# Design review: a minibinder for RimP

The target was ribosome maturation factor RimP from Rikenellaceae.

Target sequence: MIVKEKIEEIARAQLVGSELFLVGVSVSAANEIEVTVDGANRVTIDECAILSKSIEKELDRQTEDFELSVFSTGIGQPLKLLKQYQIRVGRLVELVLKNGLKVLGTLTDVSEEGITVEYLVKESVDGKKRKVDVTKTEHYKFDEIKTTKEEIDFK

Starting binder: GSYSKLYEKQKEFNNYLKEVKKEYSDDKRLLKIIEAFSNGNKGFRLRPYKNLNDIKDEYLKFASKLLDPKRLEKFEKLLDKAIEKVEKEQ

Backbone model:
Amino acid sequence: MIVKEKIEEIARAQLVGSELFLVGVSVSAANEIEVTVDGANRVTIDECAILSKSIEKELDRQTEDFELSVFSTGIGQPLKLLKQYQIRVGRLVELVLKNGLKVLGTLTDVSEEGITVEYLVKESVDGKKRKVDVTKTEHYKFDEIKTTKEEIDFK
Amino acid sequence: GSYSKLYEKQKEFNNYLKEVKKEYSDDKRLLKIIEAFSNGNKGFRLRPYKNLNDIKDEYLKFASKLLDPKRLEKFEKLLDKAIEKVEKEQ
Repeated sequence: MIVKEKIEEIARAQLVGSELFLVGVSVSAANEIEVTVDGANRVTIDECAILSKSIEKELDRQTEDFELSVFSTGIGQPLKLLKQYQIRVGRLVELVLKNGLKVLGTLTDVSEEGITVEYLVKESVDGKKRKVDVTKTEHYKFDEIKTTKEEIDFK
Repeated sequence: GSYSKLYEKQKEFNNYLKEVKKEYSDDKRLLKIIEAFSNGNKGFRLRPYKNLNDIKDEYLKFASKLLDPKRLEKFEKLLDKAIEKVEKEQ
């Protein structure tokens, strides 16, 4: 029987000394194994292939059939771990709050309770016609955030 | 298996996008999209795909949220060209 915890142990062992880390594992009733990784530097196709091969090598197909898939966390995928936020400081993120509001801004700080996001807004200067860019800083607790995703920065 | 062979095809596909991105340097928005999918400094997620058209479909679905129709058409033509290049060399 293939259990999630065995796959987690194998994956973490293979990632020792690597800049990659395990985000999560799922195992379906049909032995469809999904392993997700992330890293501060971009995860490469070769790294995914090597990890897939290493995990498969520790499993016994003569005992059970399985399908193994290795995923990276990329732009547009929800962040799940504190470490995933930490490695993305300085990057553009989109928050969807539990109240339904969306926030697009630069992730500038991460703590165990929440995150800080900065964005520019145009504001009038003392009632004048001319507007200037003003940096707004907002703090969000994790329990008020529904999802956070890295976004492409077109600037 | 089929996953390891498709990983190599996906790598060739993304390498082609990386090679040709200079041709789009005058269109910053399209260039950023190409960079996201070419395994550059910001990356779209990696997963096992069934075939190259599966890759194209996912890339277009994501890009359609970010590109106007004219840029999306240019991007689709680029993806078709990348598929042709990879399959010709196989």

All structures here were computed, and every gain, loss or tie is a prediction rather than a measurement.

## The target's tail and strand edge

Round 1 changed binder lysine 28 to glutamine, isoleucine 33 to alanine and proline 48 to threonine. The first two, in helix 2, touched Lys155 and Phe154 of the target's tail, while the loop proline met target Ser69. Built from the starting design, the variant was predicted to be much the weaker binder. It had no reliable pose, so lost nonpolar cover for Phe154 and a looser loop are only possible explanations.

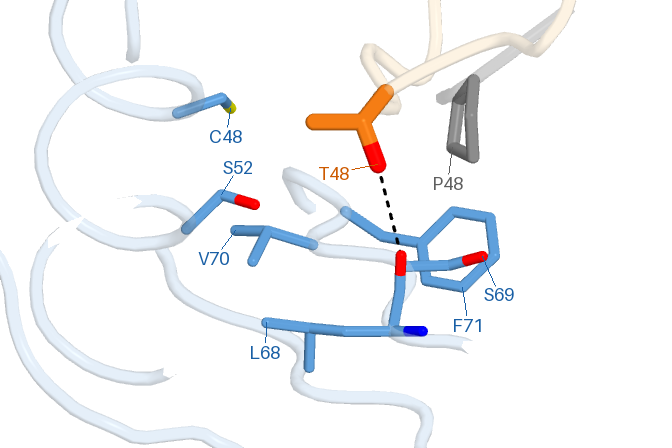
Proline 48 to threonine near target Ser69 and Phe71, with the old side chain gray, the new one orange and target residues blue. Here and below, any dashes link polar atoms that lie close in one sampled model; the text goes by what most predictions agree on, which may be fewer bonds.

## The patch around target Ile75

Round 2 changed asparagine 41 to glutamate, lysine 42 to phenylalanine and leucine 66 to tyrosine. In the binder's loop, Asn41 had no steady contact and Lys42 grazed target Arg42, Ile75 and Glu150. Leu66, in helix 3, touched target Phe154. Predicted to bind better, this variant was kept as the working design.

The pose shifted. Glu41 formed a salt bridge with target Arg42 and a backbone hydrogen bond with Ile75. Phe42 lay against target Ile75, while Tyr66 met target Ile152 and Phe154 and hydrogen-bonded to Glu151. Charge pairing and aromatic cover for a greasy patch may both have helped.

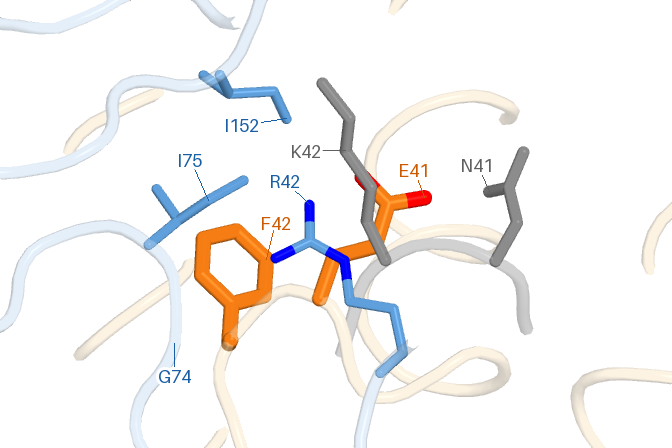
Asparagine 41 to glutamate and lysine 42 to phenylalanine near target Arg42, Ile75 and Ile152, with the old binder laid onto the new pose.

## The target's helix and neighboring strand

Round 3 changed leucine 6 to glutamine, tyrosine 7 to leucine and arginine 47 to lysine. In helix 1, Leu6 had no steady contact, while Tyr7 touched target Ala49 and hydrogen-bonded to Asp46. The loop's Arg47 lay over target Ser69 and Phe71. The variant was a stronger predicted binder than the working design and replaced it.

Gln6 stayed clear of the target, Leu7 met target Lys53, and Lys47 retained only Ser69. Elsewhere, binder Asn14 reached target Ile45 and binder Phe42 reached Ile152. Helix 1 may have settled more comfortably, though no edit could be credited alone.

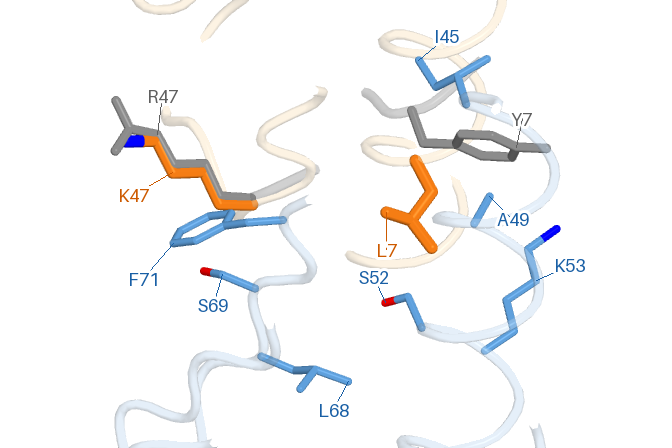
Tyrosine 7 to leucine and arginine 47 to lysine near target Ala49, Lys53, Ser69 and Phe71.

Round 4 changed arginine 45 to isoleucine, leucine 46 to valine and lysine 65 to aspartate. In the loop, Arg45 rested on target Phe71 and Leu46 against target Ile45, Cys48 and Ala49. Lys65, in helix 3, had no steady contact. Set against the working design, the variant was the weaker predicted binder. Ile45 of the binder still met Phe71, and Asp65 made no lasting contact. Val46 kept the backbone bond to target Val70 but otherwise reached only Cys48, suggesting it was too short.

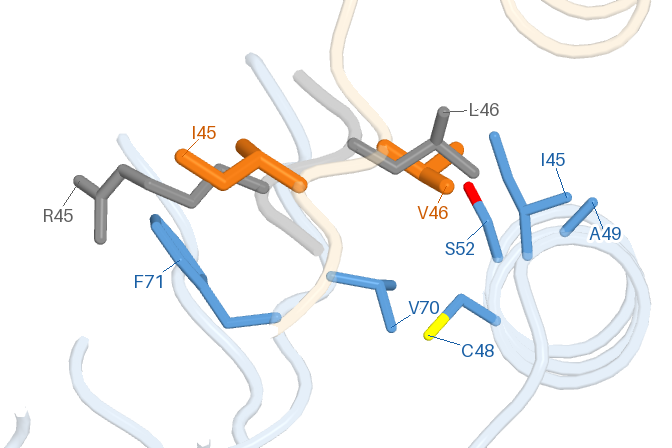
Leucine 46 to valine and arginine 45 to isoleucine near target Ile45, Cys48, Ala49 and Phe71.

## The binder's loop and the target's tail

Round 5 changed lysine 32 to alanine, phenylalanine 42 to leucine and arginine 45 to phenylalanine. Lys32, in helix 2, lay along target Ile152 and Phe154 and hydrogen-bonded to the Asp153 backbone. Phe42 bridged target Ile75 and Ile152, and Arg45 touched Phe71. The variant was dropped, with far worse predicted binding. Ala32 retained only Phe154, Leu42 only Ile75, and Phe45 moved to target Gln77. Both smaller residues let go of Ile152, probably loosening the hold on the tail.

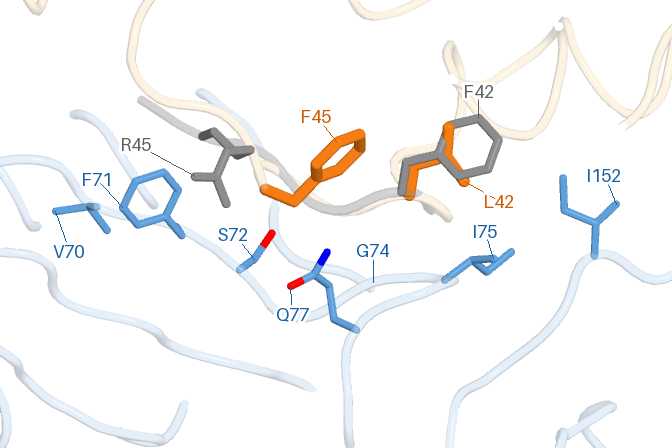
Phenylalanine 42 to leucine and arginine 45 to phenylalanine near target Phe71, Ile75, Gln77 and Ile152.

Round 6 changed phenylalanine 44 to tyrosine, arginine 45 to isoleucine and leucine 46 to valine. The loop's Phe44 sat against target Val43, Thr44 and Ile45 and made backbone bonds with Ser72. Arg45 met target Phe71, and Leu46 the target's helix. The variant was predicted to bind more weakly than the working design. Tyr44 and binder Ile45 preserved the old contacts, but Val46 again lost target Ile45 and Ala49. The pair of edits shared with round 4 was the likelier cause.

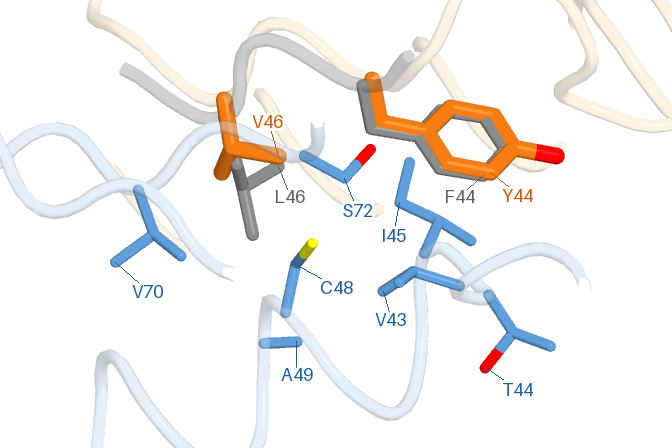
Phenylalanine 44 to tyrosine and leucine 46 to valine near target Val43, Ile45, Cys48 and Ser72.

Round 7 changed asparagine 39 to lysine, phenylalanine 42 to tyrosine and tyrosine 66 to leucine. Asn39, in helix 2, brushed target Arg42 and Val43. Phe42 covered target Ile75 and Ile152, and Tyr66 covered Ile152 and Phe154. Made from the working design, this variant was the weaker binder in the model. Leu66 kept its partners, but Tyr42 lost Ile152 and only skimmed target Gly74 and Ile75. Its hydroxyl may have suited that nonpolar site poorly, and Lys39 brought a like charge near target Arg42.

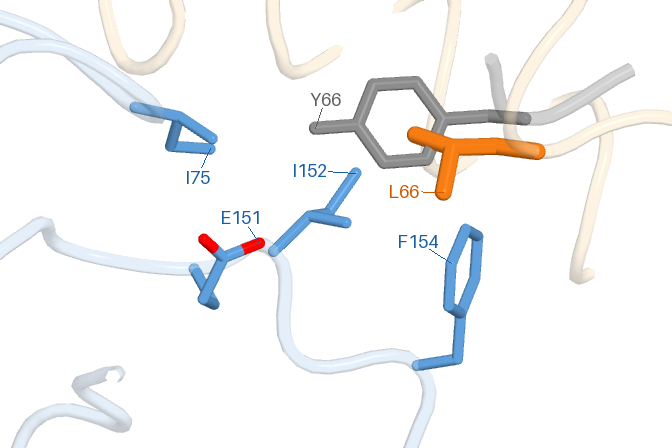
Tyrosine 66 to leucine near target Ile75, Glu151, Ile152 and Phe154.

Round 8 changed asparagine 14 to aspartate, glutamate 41 to tryptophan and proline 48 to threonine. Asn14 touched target Ile45, Glu41 lay against target Arg42, and Pro48 now met target Glu67. This one was discarded, as predicted binding fell sharply. Trp41 kept the backbone bond to target Ile75 and touched both that residue and Arg42, but Asp14 and Thr48 had no steady partners. Those losses, perhaps with a floppier loop, seemed the likelier cost.

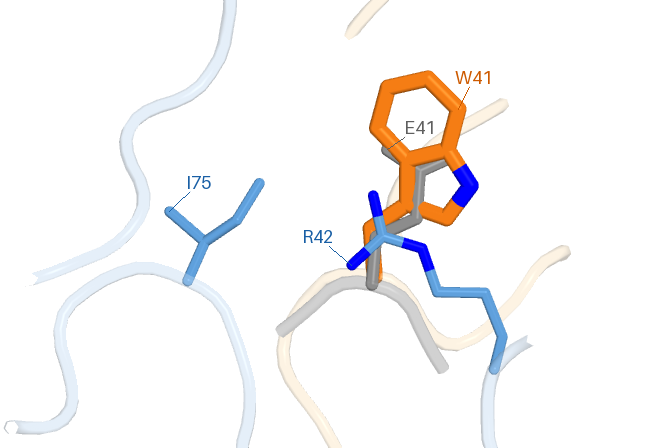
Glutamate 41 to tryptophan near target Arg42 and Ile75.

Round 9 changed asparagine 39 to tryptophan, arginine 45 to phenylalanine and leucine 46 to glutamine. Asn39 lay at the margin by target Arg42, Arg45 rested on target Phe71, and Leu46 fitted between the target's helix and strand. The variant was a far weaker predicted binder than the working design. Trp39 found no partner, and Phe45 and Gln46 only grazed Phe71. The helix contacts and the backbone bond to target Val70 were gone, suggesting that a polar amide could not anchor the loop.

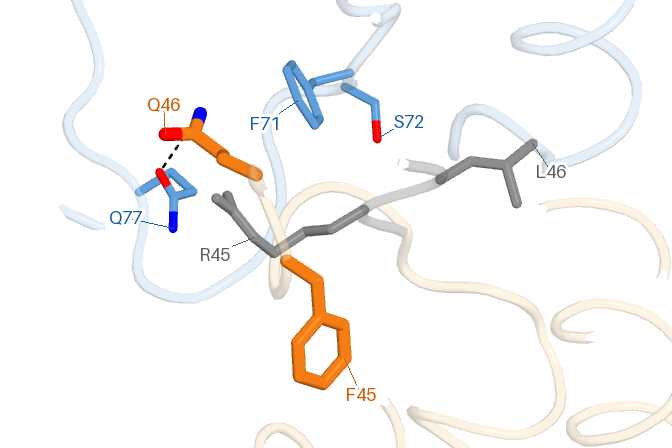
Leucine 46 to glutamine and arginine 45 to phenylalanine near target Phe71, Ser72 and Gln77, with the old binder laid onto the new pose.

## Around target Ile152 and Phe154

Round 10 changed arginine 29 to glycine, isoleucine 33 to glutamate and tyrosine 66 to leucine. All three old residues touched target Phe154, and Tyr66 also met Ile152. Derived from the working design, the variant was predicted to be by far the weaker binder. Leu66 held its contacts, but Gly29 and Glu33 lost theirs. Removing one side chain and charging another probably spoiled the ring's nonpolar seat, and glycine may also have destabilized helix 2.

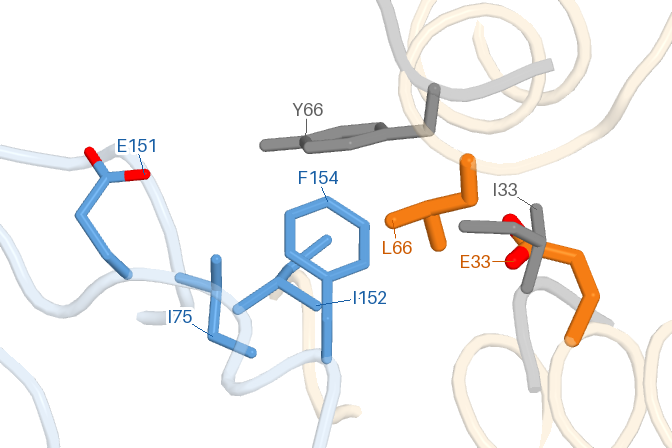
Tyrosine 66 to leucine and isoleucine 33 to glutamate near target Ile152 and Phe154.

Round 11 changed lysine 32 to arginine, alanine 36 to glutamine and phenylalanine 44 to leucine. Lys32 held the target's tail, Ala36 in the same helix just reached target Ile152, and Phe44 lay against target Val43, Thr44 and Ile45. The prediction showed no real gain or loss, so the working design stayed. Arg32 reproduced the lysine's contacts, and Gln36 met target Ile75 and Ile152. Leu44 moved to target Cys48 while keeping the backbone bonds to Ser72. Gains and losses may have balanced.

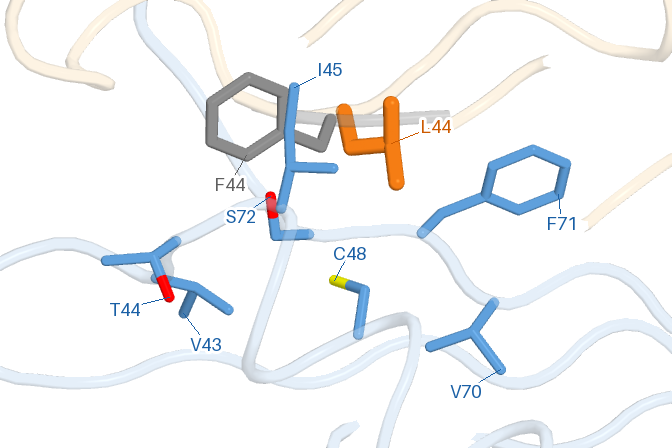
Phenylalanine 44 to leucine near target Val43, Ile45, Cys48 and Ser72.

Round 12 changed arginine 29 to phenylalanine, phenylalanine 42 to leucine and arginine 45 to phenylalanine. The old residues touched, respectively, target Phe154, the Ile75 and Ile152 pair, and Phe71. The variant was computed to bind much more weakly than the working design. Both new rings kept the arginines' partners, while Leu42 again lost Ile152. The edits at 42 and 45 recurred from round 5, making them the suspects, though neither was tested alone.

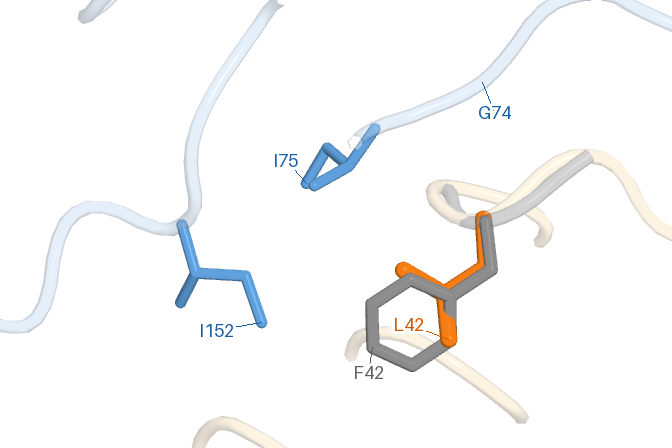
Phenylalanine 42 to leucine near target Gly74, Ile75 and Ile152.

Round 13 changed lysine 32 to phenylalanine, arginine 45 to glycine and tyrosine 66 to leucine. Lys32 and Tyr66 both touched target Ile152 and Phe154, and Arg45 lay on target Phe71. Beside the working design, this was much the weaker predicted binder. Phe32 retained only Phe154, losing the hydrogen bond to target Asp153, and Leu66 retained only Ile152. Gly45 merely skimmed the target's strand. The grip on both tail and strand had probably slackened.

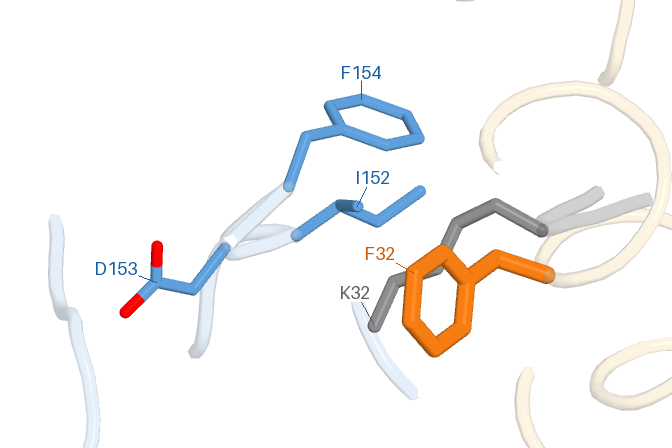
Lysine 32 to phenylalanine near target Ile152, Asp153 and Phe154.

## Binder helix 1 and the edges of the interface

Round 14 changed lysine 11 to leucine, glutamate 41 to valine and tyrosine 66 to histidine. Lys11 touched target Ile45 and Ala49 and formed a salt bridge with Asp46, but sat near the like-charged Lys53. Glu41 met target Arg42, and Tyr66 the tail. With predicted binding about level, the variant was not adopted. Leu11 kept the nonpolar contacts and shed both attraction and repulsion, which may have cancelled. Val41 kept Arg42 and the backbone bond to target Ile75, and His66 still covered Ile152 and Phe154.

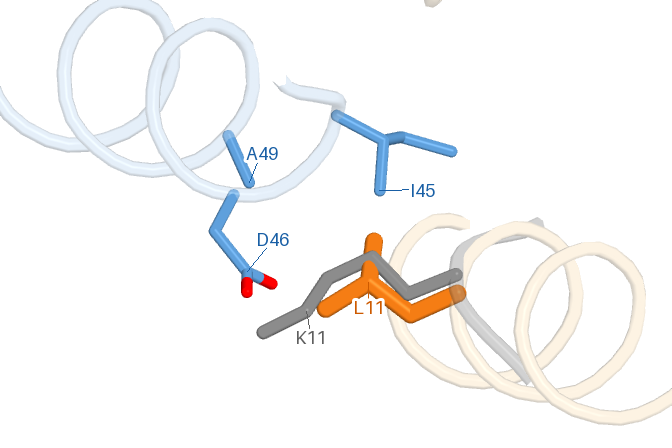
Lysine 11 to leucine near target Ile45, Asp46 and Ala49.

Round 15 changed leucine 7 to asparagine, lysine 47 to valine and phenylalanine 62 to serine. Leu7 touched target Lys53, Lys47 met target Ser69, and Phe62 in helix 3 brushed target Ile75. In predicted binding, the variant was about the same as the working design, which remained. Asn7 grazed target Ser52, Val47 moved to target Phe71, and Ser62 had no steady partner. These positions appeared to bear little of the load.

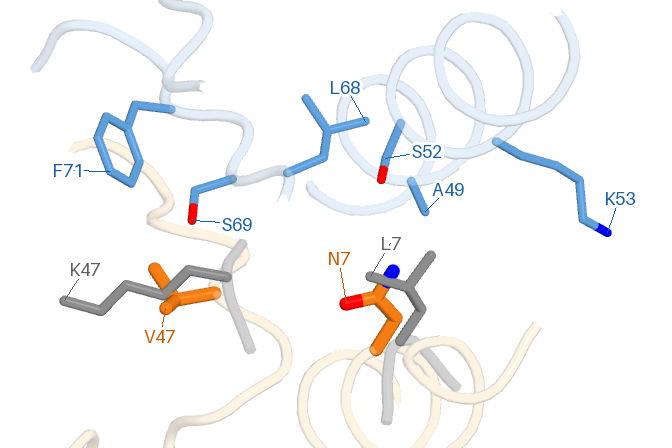
Lysine 47 to valine and leucine 7 to asparagine near target Ser52, Lys53, Ser69 and Phe71.

Round 16 changed asparagine 14 to glutamate, arginine 29 to leucine and arginine 45 to asparagine. The old residues touched target Ile45, Phe154 and Phe71, respectively. Built from the working design, the variant was predicted to be the weaker binder. Glu14 and Leu29 kept their partners, but Asn45 only brushed target Phe71, Ser72 and Gln77. Lost reach may have mattered, though contacts alone do not explain why larger replacements at 45 also accompanied declines.

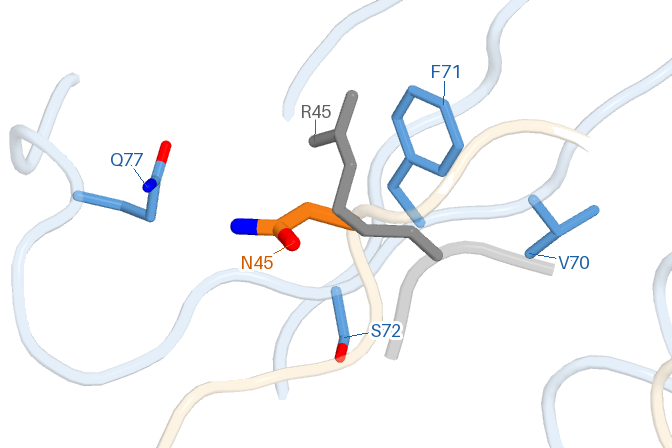
Arginine 45 to asparagine near target Phe71, Ser72 and Gln77.

## The assembled interface

The best design was the one from round 3, carrying Gln6, Leu7, Glu41, Phe42, Lys47 and Tyr66. It had a confidently modelled interface and was predicted to bind far better than the start.

Final binder: GSYSKQLEKQKEFNNYLKEVKKEYSDDKRLLKIIEAFSNGEFGFRLKPYKNLNDIKDEYLKFASKYLDPKRLEKFEKLLDKAIEKVEKEQ

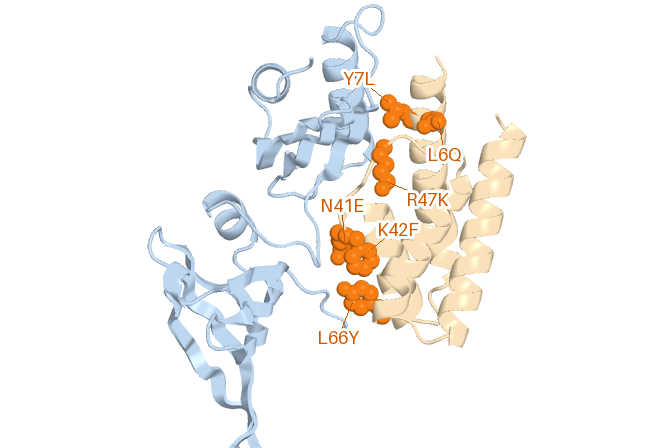
The final complex, with the target pale blue, the binder pale orange and side chains that differ from the start as orange spheres.

## What the target wants

The predictions favored a binder loop whose backbone bonds to target Ile75, Ser72 and Val70 through positions 41, 44 and 46. Along it, they favored phenylalanine at 42 to bridge target Ile75 and Ile152, a large hydrophobe at 44, and leucine at 46 against the target's helix. Arginine at 45 and proline at 48 looked worth keeping, since every variant replacing either fared worse.

For the target's tail, the predictions favored surrounding Ile152 and Phe154 with arginine at binder position 29, isoleucine at 33 and an aromatic ring at 66. Position 32 suited lysine or arginine, long enough to lie along the tail and bond to the Asp153 backbone. Binder positions 7, 11, 47 and 62 appeared more forgiving.

Because edits always came in groups, each preference is an inference. The predictions argued against leucine or tyrosine at 42, a short or polar residue at 46, a small or charged one at 33, and acidic residues at 14.